Researcher: The target is adenine phosphoribosyltransferase: MKDQAERQTWRVDVEGYPLDLPIVPINDELAISLMMVIDLGVKFGAHVGTELARKIVPLEPDIIVGPATLGIPVAIEVTRALGLDDYVVLQKSPKLHLSDALVQTLTSITSKGEQRILLDRAAIPLIEGKRVVVVDDVVASGSSLKGALELVRQAGGNVVGAGVILTEAQDWRETLGADVETLVSLGHIPQFQPDAQGRWTPIPGT

The starting design is an 81-residue minibinder: MTLLEKLLKAMAEKAKELAKKLAKERGEPAGNASAEEVDEVINSVVSPEDYAELTEQEQDQVAYIRRLAYKDGLRVFRPYL

This is the structural model for those sequences.
Amino acid sequence: MKDQAERQTWRVDVEGYPLDLPIVPINDELAISLMMVIDLGVKFGAHVGTELARKIVPLEPDIIVGPATLGIPVAIEVTRALGLDDYVVLQKSPKLHLSDALVQTLTSITSKGEQRILLDRAAIPLIEGKRVVVVDDVVASGSSLKGALELVRQAGGNVVGAGVILTEAQDWRETLGADVETLVSLGHIPQFQPDAQGRWTPIPGT
Amino acid sequence: MTLLEKLLKAMAEKAKELAKKLAKERGEPAGNASAEEVDEVINSVVSPEDYAELTEQEQDQVAYIRRLAYKDGLRVFRPYL
Repeated sequence: MKDQAERQTWRVDVEGYPLDLPIVPINDELAISLMMVIDLGVKFGAHVGTELARKIVPLEPDIIVGPATLGIPVAIEVTRALGLDDYVVLQKSPKLHLSDALVQTLTSITSKGEQRILLDRAAIPLIEGKRVVVVDDVVASGSSLKGALELVRQAGGNVVGAGVILTEAQDWRETLGADVETLVSLGHIPQFQPDAQGRWTPIPGT
Repeated sequence: MTLLEKLLKAMAEKAKELAKKLAKERGEPAGNASAEEVDEVINSVVSPEDYAELTEQEQDQVAYIRRLAYKDGLRVFRPYL
């Protein structure tokens, strides 16, 4: 009989900021470690902004773009640390009060044609012809980040790189392709498999 | 079925209904979902009382599906139907 009150955690170093992330089973054979950036407070946020900005400065961005929702705090802190003022959020669904402001020419981006990521027409002047870095909290499959990069390009932005707090496993490399060459990050987390005792251990190569 | 399994199935049913409603309102497939739409699915199903009965690991699983839905939309609930 198991009544487990204590959960496993994974310690990751985020450019000198240690975190203990809960390990979360997906199924009997696979687990991940979970970073919810919105739960980690503003001291962590400021650290992330400073450290990502340090890596992003050589790319000379004009503007930071972040996908809703979890990319928003990252975009804010990186923009602040770079000494910029404007940033752009990519939306996941139309807001009711902005229904007339959505641009249908900024098309849905899908892993299989089912998803839409949206750019407000009012934001196009901030992106078009500009050097853009896209930021987010975590990249794992890479599909969401790939969609964001493609939408910025469709809007006429010059994507000069991307930044995430953490890379997870390796699948994002194939998904992002050449865009991996200008991806910066602050740390890496593996995925996990059970050992003989039912404890979660890193999957080699992730 | 465990409580978590019942809640995940209920979330999947709610997500299916919300996706249908959003598609009707937009005249096209719902696509991604806002954080508010994701939270509507989860919070309408998972009462505070149910949440308190989950173990910490099960609570972490709810947090994970929430993050995944924030990124990939309501389709992430389909496996639990």

Where does it sit?

Modeller: One binder helix runs from target Arg7 across a hydrophobic surface, including Val24, Leu34, Met36 and Leu70, to target Asp136 and Asp137. A binder loop meets the target loops carrying Lys92 and Arg116. All structures and binding outcomes here are computational predictions, with no experimental measurements behind them.

Researcher: Binder Arg78 forms a salt bridge with target Glu114. Consider Arg78→His. Does it raise, lower, or preserve predicted binding?

Modeller: Lowers it. His78 finds no lasting partner, probably because histidine is too short and too rarely charged to maintain the bridge. The starting sequence remains our working design.

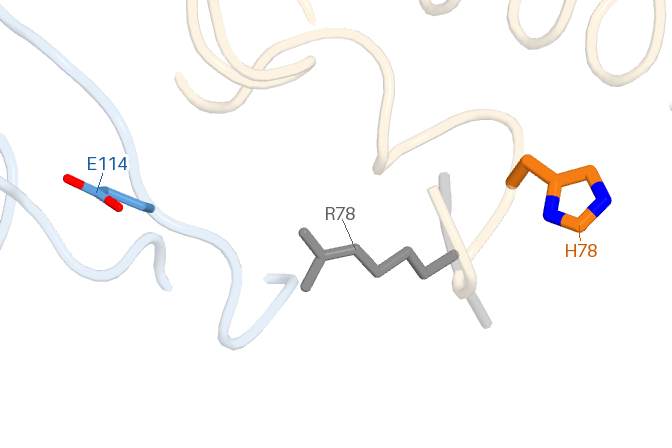
Arg78→His beside target Glu114, with the old side chain gray, the new one orange and target residues blue. In every panel, a dashed line is a polar contact in that particular model; the text counts only contacts that most of the models share.

Researcher: Binder Asp72, on the interface helix, grazes target Gln115, Ser143 and Ser144. Is predicted binding weaker or stronger with Asp72→Tyr?

Modeller: Much weaker. The variant has no reliable placement on the target. An aromatic ring may be too bulky for this polar spot.

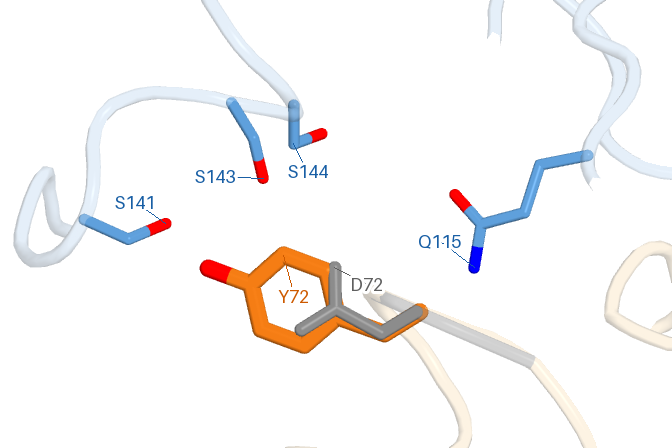
Asp72→Tyr overlaid on the earlier pose, near target Gln115, Ser143 and Ser144.

Researcher: On that helix, Asp60 pairs with target Arg7 and rests against Pro22 and Val24. Would Asp60→Val be preferred over the working design?

Modeller: No, the working design is predicted to bind far better. The variant's pose is uncertain. Valine could suit the hydrophobic neighbours, but losing the charge pair likely outweighs that.

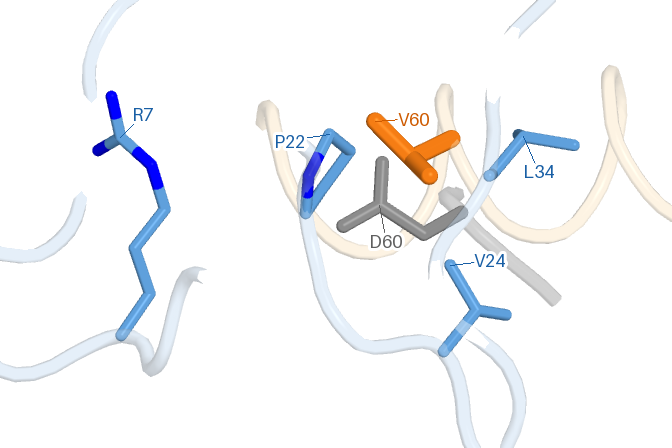
Asp60→Val among target Arg7, Pro22, Val24 and Leu34.

Researcher: Binder Ala33 skims target Lys92 and Ser93 from the loop, helical Ala35 meets target Thr69, and Asp72 has its light polar contacts. Is Ala33→Tyr/Ala35→Val/Asp72→Thr going to bind worse?

Modeller: Yes, far worse in the prediction, with no dependable pose. Enlarging the alanines may cause crowding, but no single substitution can be blamed.

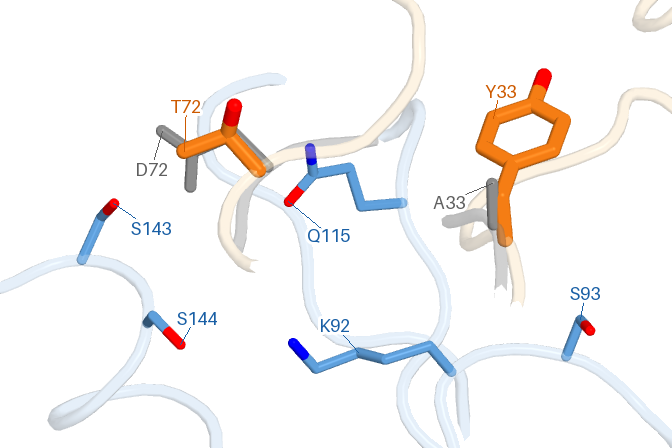
Asp72→Thr and Ala33→Tyr overlaid on the earlier pose, near target Lys92, Ser93 and Gln115.

Researcher: Binder loop residue Ala30 has no persistent target contact. How does Ala30→Gly stack up against the working design?

Modeller: Ahead of it on predicted binding, so Gly30 is carried forward. It has no persistent contact either, so contacts don't explain the gain. Glycine might let the loop bend more comfortably.

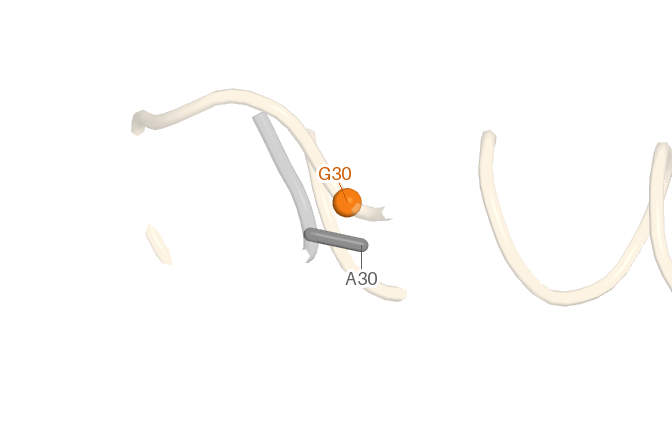
Ala30→Gly, with no target residue close enough to draw.

Researcher: Binder Asn32 lies against target Gln115 and Arg116, hydrogen-bonding to the latter's backbone. Binder Asp72 still grazes its polar patch, and Arg75 pairs with target Glu114. What does Asn32→Ser/Asp72→Glu/Arg75→Tyr do to predicted binding?

Modeller: Raises it, and all three are kept. Ser32 retains the backbone bond, Glu72 brushes target Gln115, Ser141 and Ser144, and Tyr75 only skims target Glu114, whose salt bridges to binder positions 75 and 78 disappear. Binder Lys71 gains a hydrogen bond to the target's Val138 backbone. That may help, though the credit can't be divided among the substitutions.

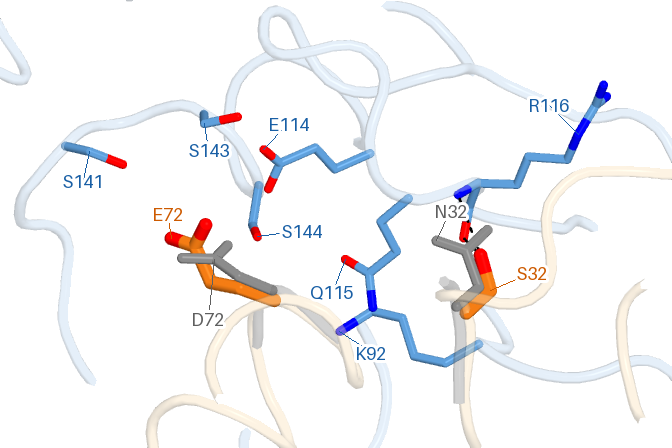
Asn32→Ser and Asp72→Glu near target Gln115, Arg116, Ser141 and Ser144.

Researcher: Binder Tyr70, on the interface helix, leans on target Leu70 and hydrogen-bonds through its backbone to target Lys92. Weaker or stronger with Tyr70→Met?

Modeller: Neither, as modelled, so Tyr70 stays. Methionine keeps both contacts and adds target Thr69, while two hydrogen bonds to target Ser93 vanish elsewhere. Either hydrophobic side chain seems adequate, and the backbone bond needs no ring.

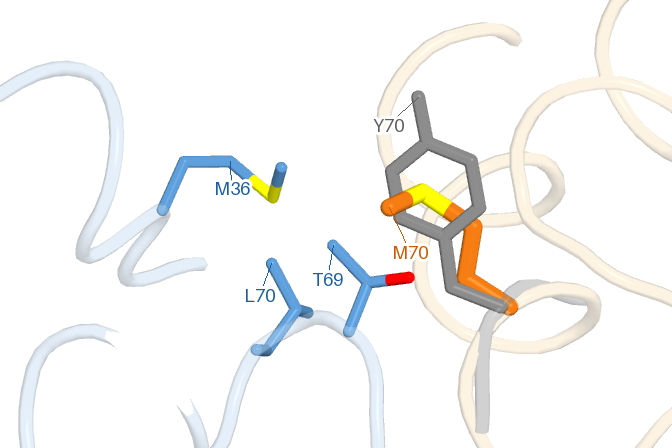
Tyr70→Met beside target Met36, Thr69 and Leu70.

Researcher: Binder Ala33 only brushes target Lys92 and Ser93. Would Ala33→Leu be preferred?

Modeller: No, the working design is expected to bind far better. Leucine makes the same faint contacts, and binder Arg26 loses its hydrogen bond to target Ser93. Extra bulk may unsettle the loop, but the contacts hardly explain so large a drop.

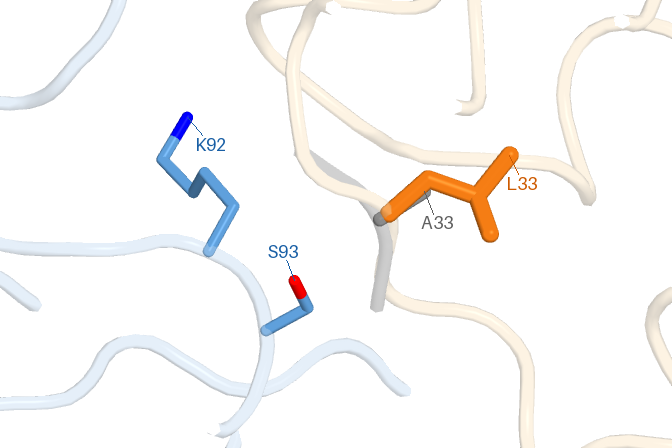
Ala33→Leu beside target Lys92 and Ser93.

Researcher: Binder Asp60 still bridges to target Arg7, beside Pro22 and Val24. Is Asp60→Met going to bind worse?

Modeller: Yes, the prediction is far worse, and no trustworthy pose emerges. Methionine is longer and more flexible than valine but equally uncharged, which again suggests the salt bridge matters.

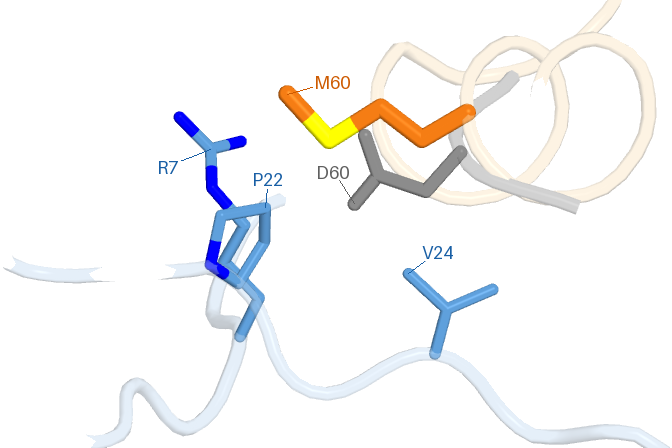
Asp60→Met among target Arg7, Pro22 and Val24.

Researcher: Binder Gly73, just past the interface helix, lightly touches target Gln115. How does Gly73→Arg compare with the working design?

Modeller: Far behind it on computed binding, with its placement unresolved. There may be no room for arginine, or the turn may need backbone angles that favor glycine.

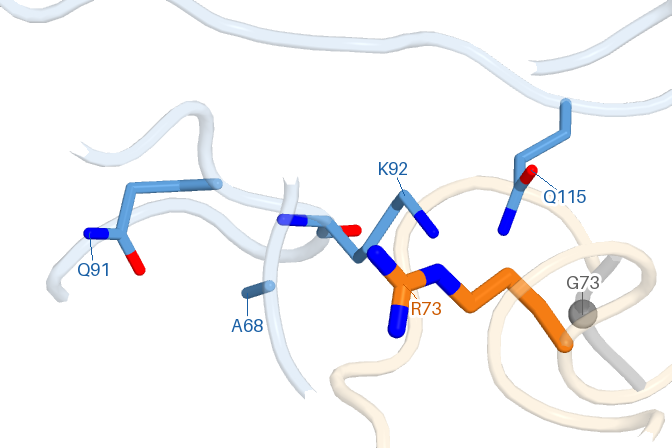
Gly73→Arg overlaid on the earlier pose, near target Ala68, Gln91, Lys92 and Gln115.

Researcher: Glu25, in the binder's first helix, has no steady target partner. Ala33 skims target Lys92 and Ser93, and Glu56 forms a salt bridge from the interface helix to target Arg7. Does Glu25→Asp/Ala33→Arg/Glu56→Leu raise, lower, or preserve predicted binding?

Modeller: Lowers it. Asp25 remains unengaged, Arg33 adds a faint contact with target Gln115, and Leu56 lets go of target Arg7. Binder Ser32 gains contacts, apparently without compensating. The lost bridge could contribute, but this variant doesn't isolate it.

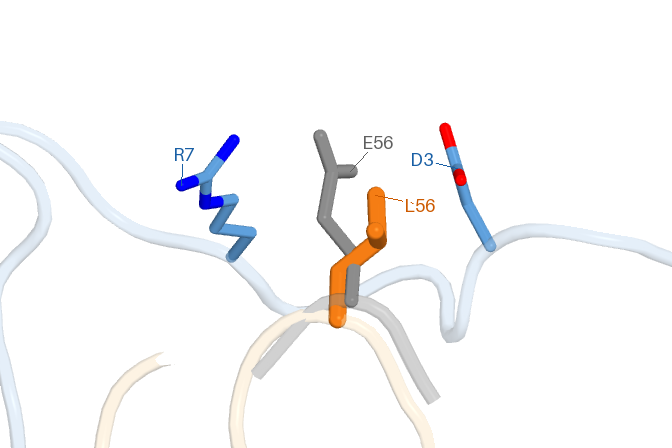
Glu56→Leu near target Asp3 and Arg7.

Researcher: Take binder Asp60 again, touching target Arg7, Pro22 and Val24. Weaker or stronger with Asp60→Trp?

Modeller: Much weaker, as predicted. Tryptophan keeps only the Pro22 contact, and contacts with target Thr69 and Ser93 go too. Hydrophobic replacements of three sizes all fare badly, suggesting that packing cannot replace the carboxylate.

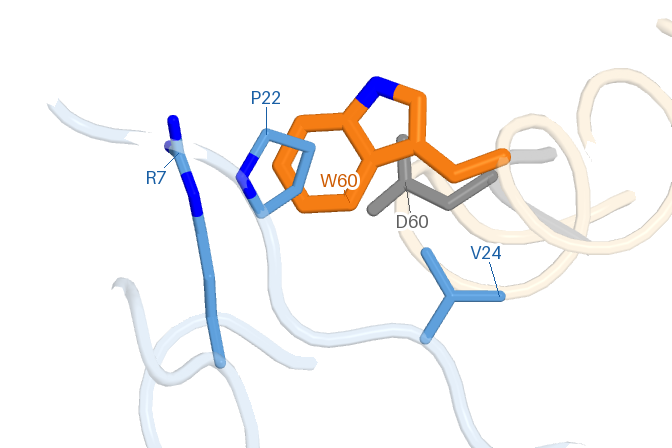
Asp60→Trp among target Arg7, Pro22 and Val24.

Researcher: Binder Lys71 reaches from the interface helix to form salt bridges with target Asp136 and Asp137 and a hydrogen bond to the Val138 backbone. Would Lys71→Tyr be preferred?

Modeller: No, modelled binding is far better for the working design. The variant cannot be placed with confidence. A neutral ring presumably cannot satisfy two acids as lysine's positive tip does.

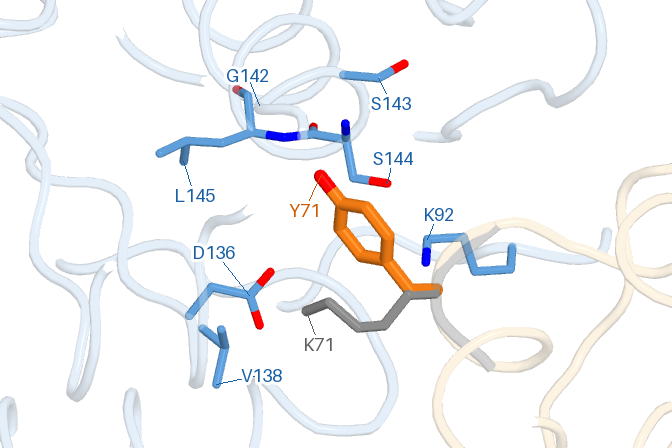
Lys71→Tyr overlaid on the earlier pose, near target Lys92, Asp136 and Val138.

Researcher: One helical turn earlier, binder Arg67 lies across target Leu34, Met36 and Leu70 and hydrogen-bonds to the Met35 backbone. Is Arg67→Tyr going to bind worse?

Modeller: No, it is predicted to bind better, and Tyr67 joins the working design. The hydrogen bond goes, but all three hydrophobic contacts remain, and binder Lys71 now touches target Leu70. A ring probably suits this greasy patch better than a charge that is costly to take out of water.

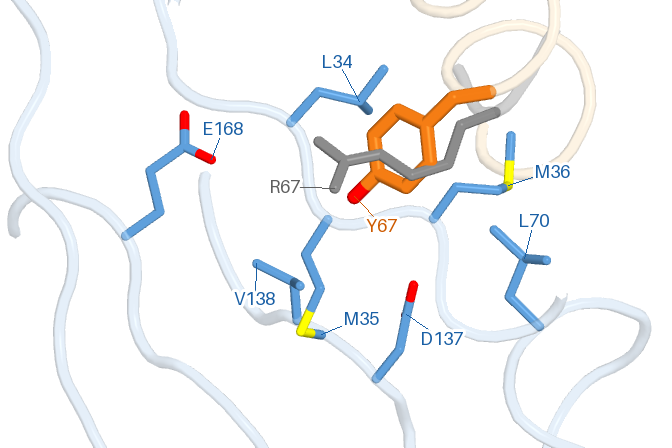
Arg67→Tyr against target Leu34, Met35, Met36 and Leu70.

Researcher: Binder Ala33 still grazes target Lys92 and Ser93. How does Ala33→Arg alone stack up?

Modeller: Far behind the working design in predicted binding. Arg33 presses against target Lys92, Gln115 and Arg116, hydrogen-bonding to the last two. However, target Arg116 loses its salt bridge with binder Glu28 and its backbone bond with binder Ser32. The new contacts seem to displace more valuable ones.

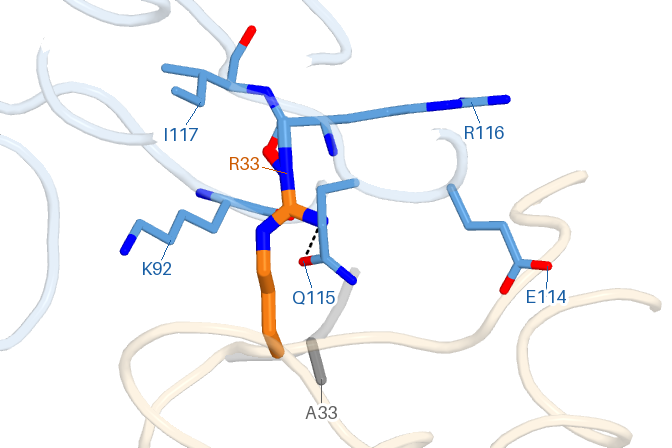
Ala33→Arg among target Lys92, Gln115 and Arg116.

Researcher: Binder Ser32 hydrogen-bonds to the backbone of target Arg116. Consider Ser32→Glu. Does predicted binding rise, fall, or hold?

Modeller: It falls. Glu32 gains a salt bridge with target Arg116 and touches Lys92 and Ser93, but binder Arg26, Glu37 and Tyr70 lose hydrogen bonds to that Lys92–Ser93 stretch. The longer side chain may intrude on their network.

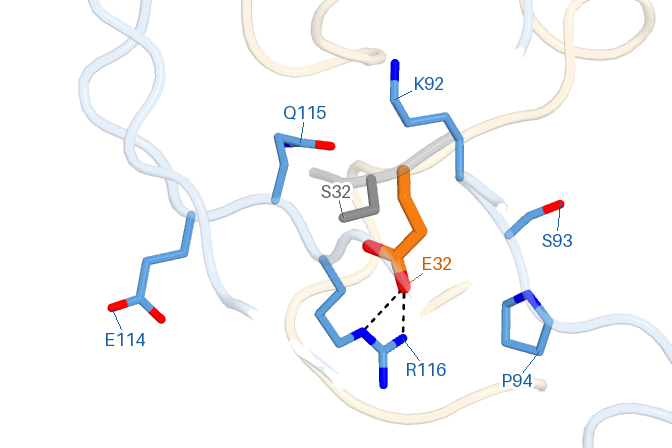
Ser32→Glu near target Lys92, Ser93 and Arg116.

Researcher: Starting from that same serine and its backbone bond, is the binder weaker or stronger with Ser32→Phe?

Modeller: Much weaker in the prediction. Phe32 rests on target Gln115, the bond is gone and the pose shifts, costing contacts with target Arg116 and Val24. The ring likely cannot fit without moving the binder.

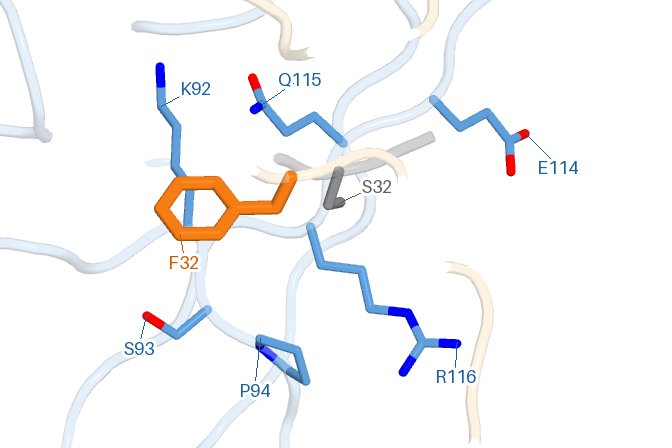
Ser32→Phe near target Lys92, Gln115 and Arg116.

Researcher: Which design comes out best overall?

Modeller: The one carrying Ala30→Gly/Asn32→Ser/Arg67→Tyr/Asp72→Glu/Arg75→Tyr. It is predicted to bind far better than the start, with a confidently modelled interface. Its sequence is: MTLLEKLLKAMAEKAKELAKKLAKERGEPGGSASAEEVDEVINSVVSPEDYAELTEQEQDQVAYIRYLAYKEGLYVFRPYL

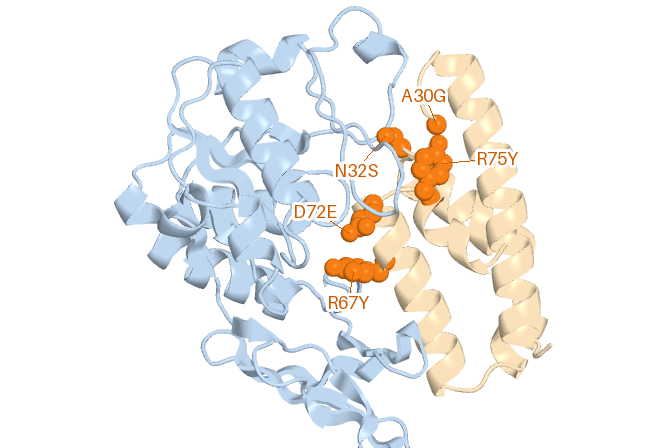
The final complex, with the target pale blue, the binder pale orange and side chains that differ from the start as orange spheres.

Researcher: What does this target want from a binder?

Modeller: The predictions favor a helix with a hydrophobic middle between two charged anchors: binder Asp60 for target Arg7, and binder Lys71 for target Asp136 and Asp137. Between them, binder Tyr64, Tyr67 and Tyr70 cover the target's Val24, Leu34, Met36 and Leu70. Tyrosine is favored over arginine at 67, methionine does about as well as tyrosine at 70, and the case for Tyr64 rests on contacts alone.

In the binder loop, they favor small residues: Gly30, Ala33, and Ser32 with its bond to the target's Arg116 backbone. Binder Glu72 and Tyr75, which finally contact target Thr110 and Gly113 respectively, are supported only as a group with Ser32.

They argue against hydrophobic replacements for either anchor, bulky side chains at binder positions 32 and 33, tyrosine at 72 and arginine at 73. In the loop especially, preserving the existing polar network appears to count for more than adding contacts.